# A nanobody against an SLH domain-containing protein

An arginine closes the chain of the target, an SLH domain-containing protein from Bacillota. It sits on a short tail beside helices rich in leucine and valine, and this is the surface the nanobody faces. Everything said here about structures and binding comes from computational prediction, not measurement.

Target sequence: MFAVFATRPLPPLADIAGHWGRDSIRTLAGMGIVSGFPDGNFKPNAGVTRAEFVSMLTRALGLSANPGAAAKFRDVDGWAQGPIGAAMEAGIIAGYADYTFDGTRRITRAEMAVILQRVLAKVLVSVTRTAEAEFADVKTFPAWAADGIRAASRAGLVRGFHDRTFRPDNTTTRAETAAMLYRLIAER

Starting nanobody: QVQLVESGGGLVQAGGSLRLSCAASGYGFRIIASGWFRQAPGKEREGVAAMMWGTGVTLYADSVKGRFTISRDKGKNTVYLQMDSLKPEDTATYYCAALLIIKGKGLRDQWGQGTQVTVSS

Modelled complex:
Amino acid sequence: MFAVFATRPLPPLADIAGHWGRDSIRTLAGMGIVSGFPDGNFKPNAGVTRAEFVSMLTRALGLSANPGAAAKFRDVDGWAQGPIGAAMEAGIIAGYADYTFDGTRRITRAEMAVILQRVLAKVLVSVTRTAEAEFADVKTFPAWAADGIRAASRAGLVRGFHDRTFRPDNTTTRAETAAMLYRLIAER
Amino acid sequence: QVQLVESGGGLVQAGGSLRLSCAASGYGFRIIASGWFRQAPGKEREGVAAMMWGTGVTLYADSVKGRFTISRDKGKNTVYLQMDSLKPEDTATYYCAALLIIKGKGLRDQWGQGTQVTVSS
Repeated sequence: MFAVFATRPLPPLADIAGHWGRDSIRTLAGMGIVSGFPDGNFKPNAGVTRAEFVSMLTRALGLSANPGAAAKFRDVDGWAQGPIGAAMEAGIIAGYADYTFDGTRRITRAEMAVILQRVLAKVLVSVTRTAEAEFADVKTFPAWAADGIRAASRAGLVRGFHDRTFRPDNTTTRAETAAMLYRLIAER
Repeated sequence: QVQLVESGGGLVQAGGSLRLSCAASGYGFRIIASGWFRQAPGKEREGVAAMMWGTGVTLYADSVKGRFTISRDKGKNTVYLQMDSLKPEDTATYYCAALLIIKGKGLRDQWGQGTQVTVSS
């Protein structure tokens, strides 16, 4: 909800100049998919909330806002209704059994991977029987996320760390989100 | 509005080669990913090969790895499956599928009608 909406070009994002995600962030910002904050920073290492992640993803996918589809959630209102409703209609997110989305909680890397699996679900990820090396921390993968982590990693959308771990419970940063979205929609 | 059209199937002897094509026709779309699937009579449809257009990553089923190659021509919105060293068990109807962003509609998956590949002994 800290999107900057202006009729002029936004100031340069001061805090990404030396950041590994700079090029992805700049490209996506120019496309209107991600935005900096009013103070001129992007905050590349900050965590992303579930609602913020879905908002960026729906813009990347060209989905039209659908606030009516978000009406079933008792905890989704304001700016988040459009993007969450769009993602619900597209079938790429699901809420909880108690009719909540929990949009203000920081999204984990495992949750991000599952959403990406749903984006890819019917076309790519059926080629899953290859016995490739697992992440070093595969024992920590929640059962609900294991397939999603493998699918997103094999598609090249998410990456492990240098120690070959995935770290499913880590919060996803704004830079990681931008890099993943760039990989998803960039034409090479 | 967007159609996927497969071509290049046919009858071939074991050890031979075929190249399948899948052209996406229409306008106002972007291809996120492409895949080839196959279904033999009495069996479930299975994925054969896939390609992410943004990352260039390719994925193959174990049964075809080393023999089949997926590729694309971005200018023609066309994906190919080069099938070498064909075996009778490769006999199936082959389907192209794509994950698309369609202007005005957003994310959609699209499937072709299929093309028959028959590999004789």

Residues are numbered sequentially along each chain, not by an antibody scheme. Each candidate is compared with the parent sequence, the best design up to that point.

## 1. G106R

The predicted effect of G106R is weaker binding. In CDR3, Gly106 only grazes the target's Leu61, Gly62 and Leu63. Arginine brushes Leu63 and Glu89 without forming a salt bridge, so the loop may be giving up glycine's flexibility for nothing. The substitution is dropped.

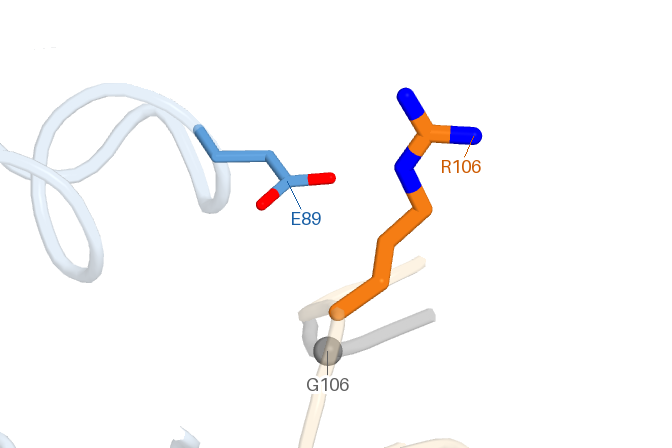
G106R near target Glu89, with the old binder laid onto the new pose, the old side chain gray, the new one orange and target residues blue. Only one of the repeated predictions is pictured each time, with dashes for its possible hydrogen bonds; the discussion ignores those that don't recur across predictions.

## 2. A33V

With A33V, the candidate is predicted to be on par with the parent sequence. Ala33 in CDR1 rests on the target's Leu124, and valine reaches Val123 as well. The binder's Leu99 loses its own contact with Val123, however, so the changes may cancel. Alanine stays.

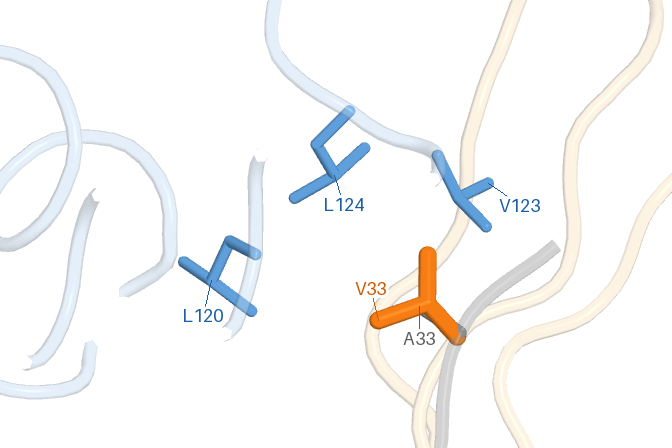
A33V beside target Leu120, Val123 and Leu124.

## 3. I31T

I31T amounts to a predicted improvement. Ile31 in CDR1 has no lasting contact, whereas Thr31 hydrogen-bonds through its backbone to the target's Glu187. The binder's Gly47, Gly54 and Leu107 gain backbone hydrogen bonds to Ser126, Ala186 and Leu61, respectively, while its Lys74 loses a bond to Arg188. A smaller, polar residue may let the whole nanobody settle differently. This candidate becomes the parent sequence.

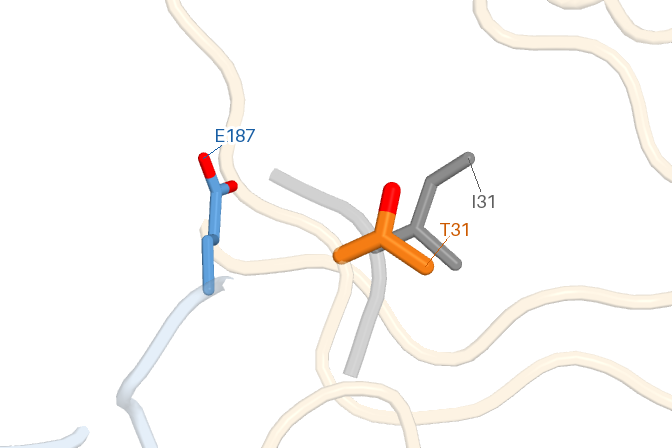
I31T beside target Glu187.

## 4. R30F

Against the parent sequence, R30F is predicted to make a much poorer binder. Arg30 in CDR1 donates a hydrogen bond to the backbone of the target's Ile185. Phenylalanine lies against Ile185 and Glu187 but has no side-chain donor, and the bonds from the binder's Thr31 and Gly54 also disappear. Arginine, which seems to steady this network, is retained.

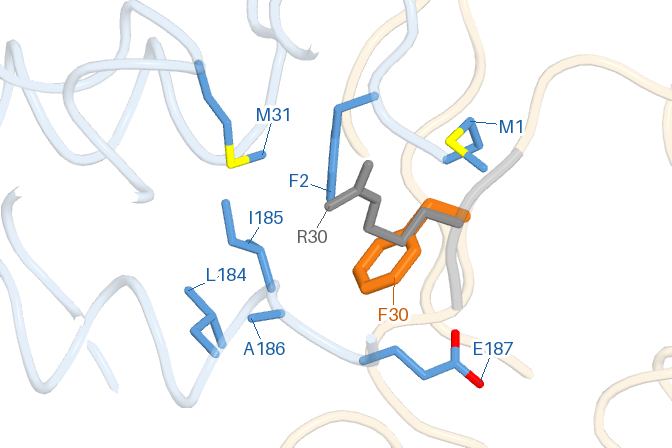
R30F with target Met31 and the stretch from Leu184 to Glu187.

## 5. I101R

Binding is expected to weaken with I101R. Ile101 in CDR3 touches two hydrophobic target residues, Leu61 and Ile185. Arginine keeps Leu61 and bonds to the target backbone at Arg59 and Ala60, but abandons Ile185. The binder's Thr31, Gly54 and Leu107 lose their hydrogen bonds too. Isoleucine's fit is apparently worth more than the new polar contacts, and it stays.

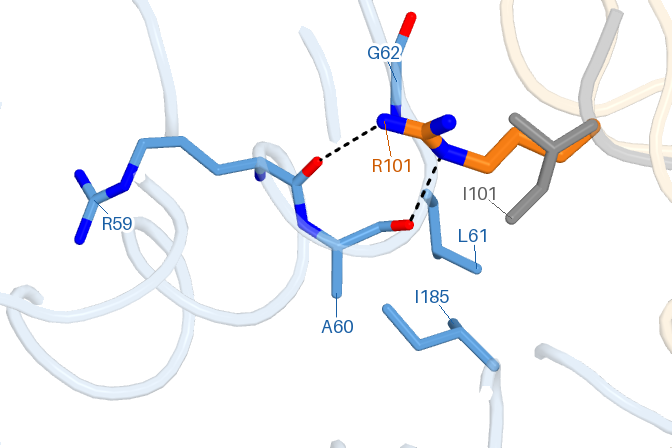
I101R among target Arg59, Ala60, Leu61, Gly62 and Ile185.

## 6. A33G and L59V

A33G with L59V is expected to give a poorer binder than the parent sequence. Glycine at position 33 loses alanine's contact with the target's Val123. In CDR2, valine keeps leucine's contacts with Val127 and Arg154 but no longer reaches Leu124. Both substitutions thin the nonpolar packing, a plausible cost, though their shares cannot be separated. Neither is kept.

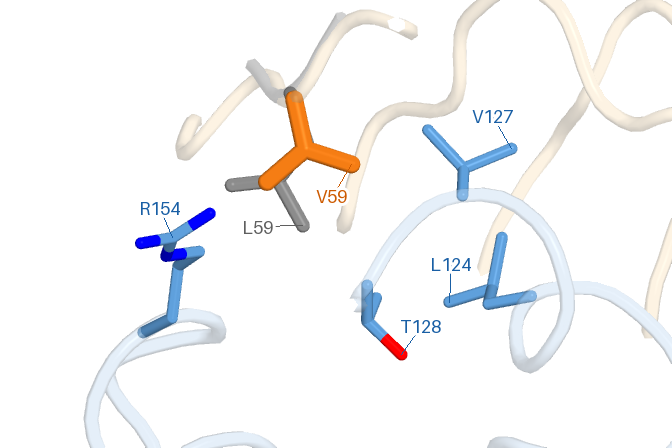
L59V near target Leu124, Val127, Thr128 and Arg154.

## 7. W53S

On balance, W53S is a predicted improvement. Trp53 in CDR2 makes only glancing contact with the target's Ala186 and Arg188. With serine, the binder's backbone hydrogen-bonds to that of Arg188, the terminal arginine. The large indole may have hindered this approach. Ser53 joins Thr31 in the parent sequence.

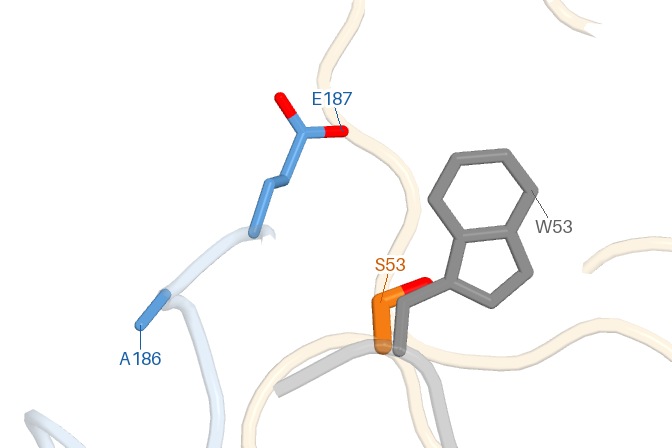
W53S beside target Ala186 and Glu187.

## 8. I101L

Relative to the parent sequence, I101L is predicted to bind less well. Leucine touches the same target residues as isoleucine, Leu61 and Ile185, so the contacts do not explain the decline. Since arginine also falls short here, isoleucine's β-branched shape may matter. It is retained.

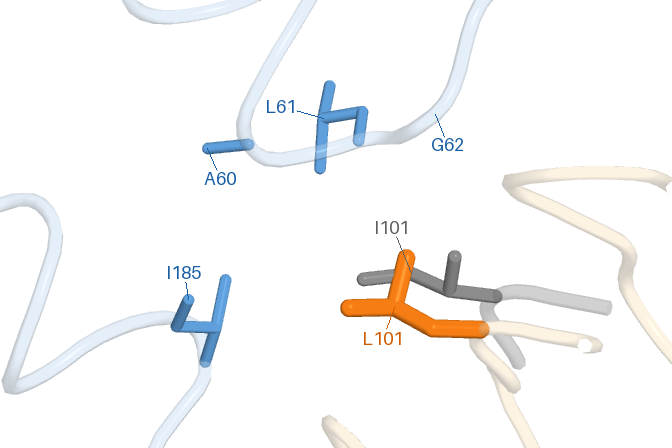
I101L with target Ala60, Leu61, Gly62 and Ile185.

## 9. T55D and V57E

The computed effect of T55D with V57E is far weaker binding. Thr55 in CDR2 bonds to the backbone of the target's Ala155 and lies against Gly156 and Arg183; aspartate loses all of this. Glu57 trades valine's contact with Ala155 for a salt bridge and a backbone bond to Arg154. The binder's Gly54 also loses its bond to Ala186. Nearby arginines might seem to invite acids, but close fit appears to count for more. The pair is discarded.

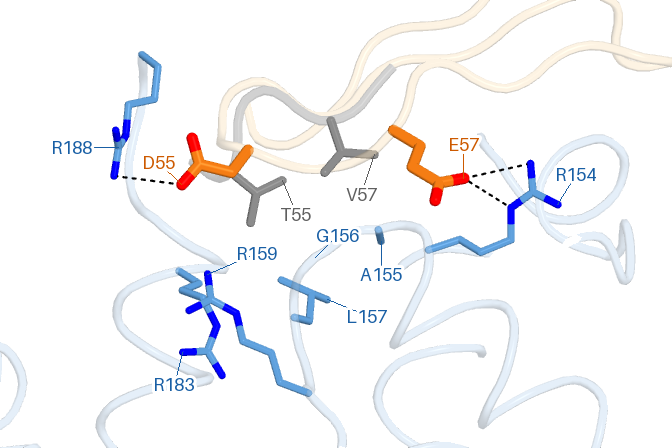
T55D and V57E near target Arg154, Ala155, Gly156, Arg159, Arg183 and Arg188.

## 10. R30N and L99H

A candidate carrying R30N and L99H is modelled as a much poorer binder than the parent sequence. Asn30 preserves the hydrogen bond to the target's Ile185. In CDR3, Leu99 covers the target's Val119, Leu120 and Val123, whereas histidine packs against Val123 alone and bonds to the Val119 backbone. A polar ring on this hydrophobic patch is a plausible culprit, but the loss of arginine may contribute. Both are dropped.

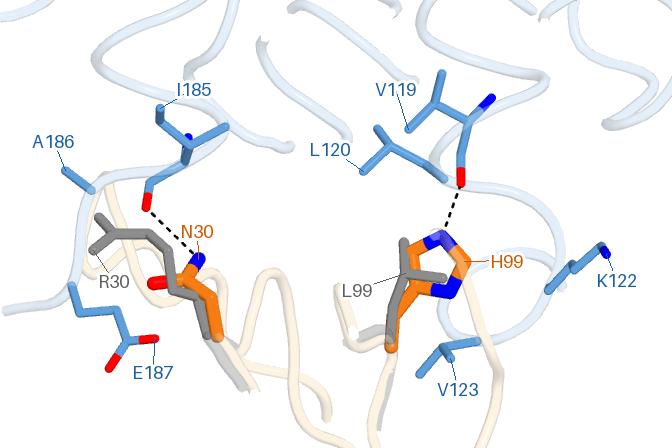
L99H and R30N with target Val119, Leu120, Val123, Ile185 and Glu187.

## 11. M52W and G54F

Together, M52W and G54F are a large predicted setback. Met52 in CDR2 nestles among the target's Leu120, Ala155 and Leu157; tryptophan adds Leu124 and Thr128 but loses Leu157. Phe54 meets Tyr182, Arg183 and Ala186, and swaps glycine's backbone bond to Ala186 for one to Arg188. The binder's Thr55 and Val57 each lose a contact, suggesting that the added bulk displaces the loop. Neither is carried forward.

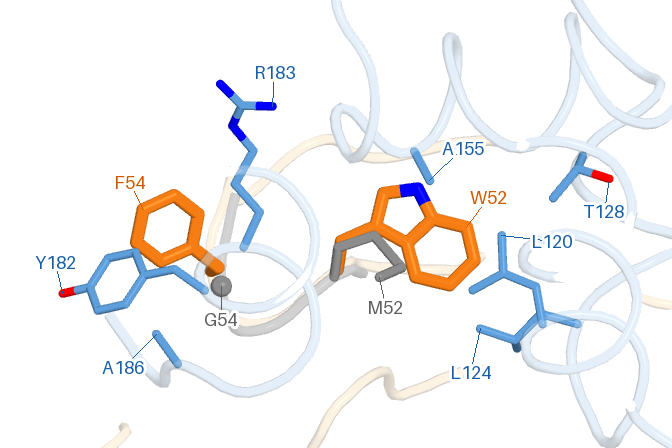
M52W and G54F among target Leu120, Leu124, Thr128, Ala155, Tyr182, Arg183 and Ala186.

## 12. G56D

G56D is predicted to leave binding about where it is in the parent sequence. Gly56 in CDR2 has no persistent partner. Aspartate rests against the target's Arg188 without forming a salt bridge, while the binder's Asp109 loses its bridge to Lys122. Glycine remains.

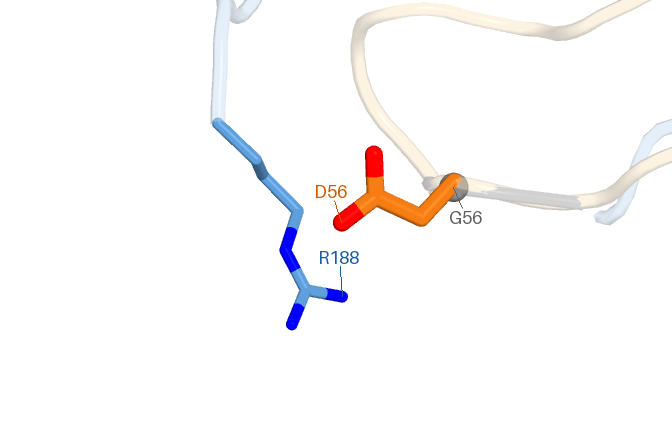
G56D beside target Arg188.

## 13. D109E

D109E is expected to make binding neither stronger nor weaker. Asp109 in CDR3 pairs with the target's Lys122. The longer glutamate touches Lys122 and Val123 but lacks the salt bridge. That ion pair seems to contribute little, as is common where water competes for the charges. The parent sequence stands.

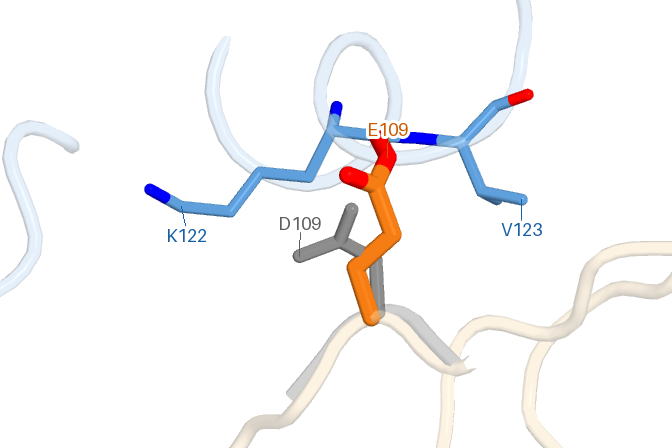
D109E beside target Lys122 and Val123.

## 14. V57Y

V57Y is predicted to yield a poorer binder than the parent sequence. Tyrosine keeps valine's contact with the target's Ala155 and adds Gly156, while the binder's Leu99 shifts from Leu120 to Lys122. The cause is unclear, though a compact side chain may seat CDR2 better. Valine stays.

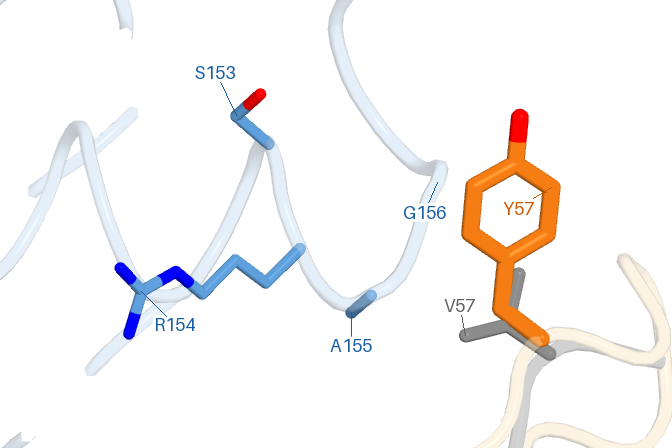
V57Y along target Ser153, Arg154, Ala155 and Gly156.

## 15. S53F

S53F comes out as a neutral change in the predictions. Phenylalanine preserves serine's backbone bond to the target's Arg188. Position 53 therefore tolerates a ring, and the earlier gain probably reflects removing tryptophan in particular. Serine is kept.

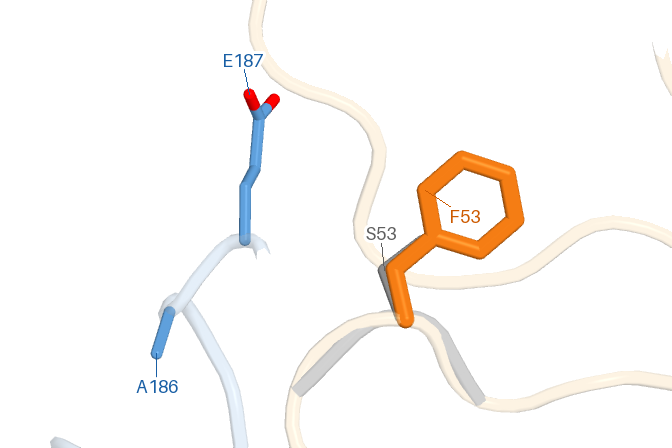
S53F beside target Ala186 and Glu187.

## 16. G56P

Against the parent sequence, G56P is predicted to leave binding essentially unchanged. Like aspartate, proline gains a contact with the target's Arg188 that glycine lacks. Neither charge nor rigidity seems to matter much here, and glycine is retained.

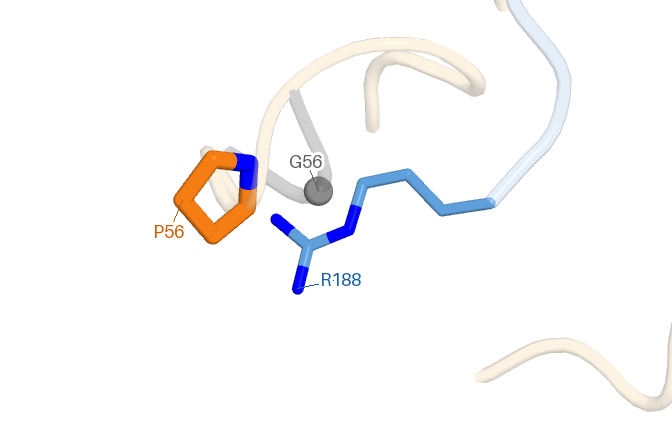
G56P beside target Arg188.

## 17. A33L and D109A

The predicted effect of A33L with D109A is stronger binding. In the parent sequence, Ala33 only skims the target's Val123. Leucine spans Leu120, Val123 and Leu124, although the binder's Leu99 gives up Leu120. Ala109 forfeits the salt bridge to Lys122 and makes little contact. Fuller hydrophobic packing is a reasonable explanation, but neither substitution is tested alone. Both are kept.

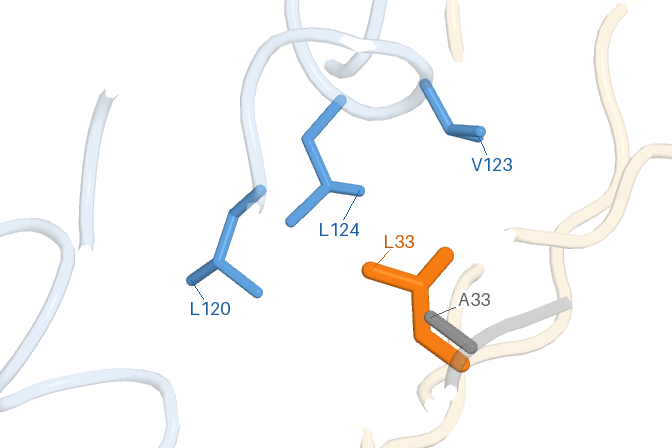
A33L beside target Leu120, Val123 and Leu124.

## The resulting design

The best design carries I31T, A33L, W53S and D109A. It is predicted to bind far better than the starting nanobody, and its interface is modelled with confidence.

Final nanobody: QVQLVESGGGLVQAGGSLRLSCAASGYGFRTILSGWFRQAPGKEREGVAAMMSGTGVTLYADSVKGRFTISRDKGKNTVYLQMDSLKPEDTATYYCAALLIIKGKGLRAQWGQGTQVTVSS

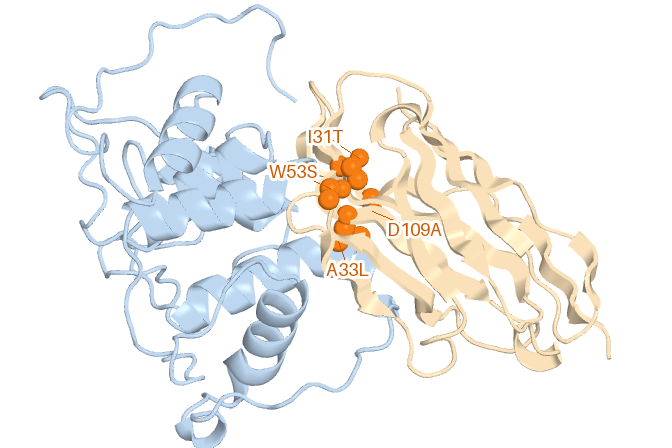
The whole final complex, with the target pale blue, the binder pale orange and the side chains that differ from the start as orange spheres.

## What the target asks of a binder

The predictions favor nonpolar cover for the target's helix from Val119 to Leu124, supplied by the binder's Leu33, Phe37, Met52 and Leu99. They favor isoleucine at binder position 101, against the target's Leu61 and Ile185, and compact, uncharged Thr55 and Val57 against its Ala155.

The target's tail, from Ile185 to Arg188, is held largely by hydrogen bonds, from the side chain of binder Arg30 and the backbone at positions 31, 53 and 54. Here the predictions favor arginine at 30, threonine over isoleucine at 31, and serine or phenylalanine over tryptophan at 53. Positions 56 and 109 appear tolerant.

They disfavor phenylalanine at 30, tyrosine at 57, leucine at 101, and arginine at 101 or 106. On the evidence of paired substitutions only, they also count against acids at 55 and 57, aromatic bulk at 52 and 54, asparagine at 30 with histidine at 99, and smaller side chains at 33 and 59.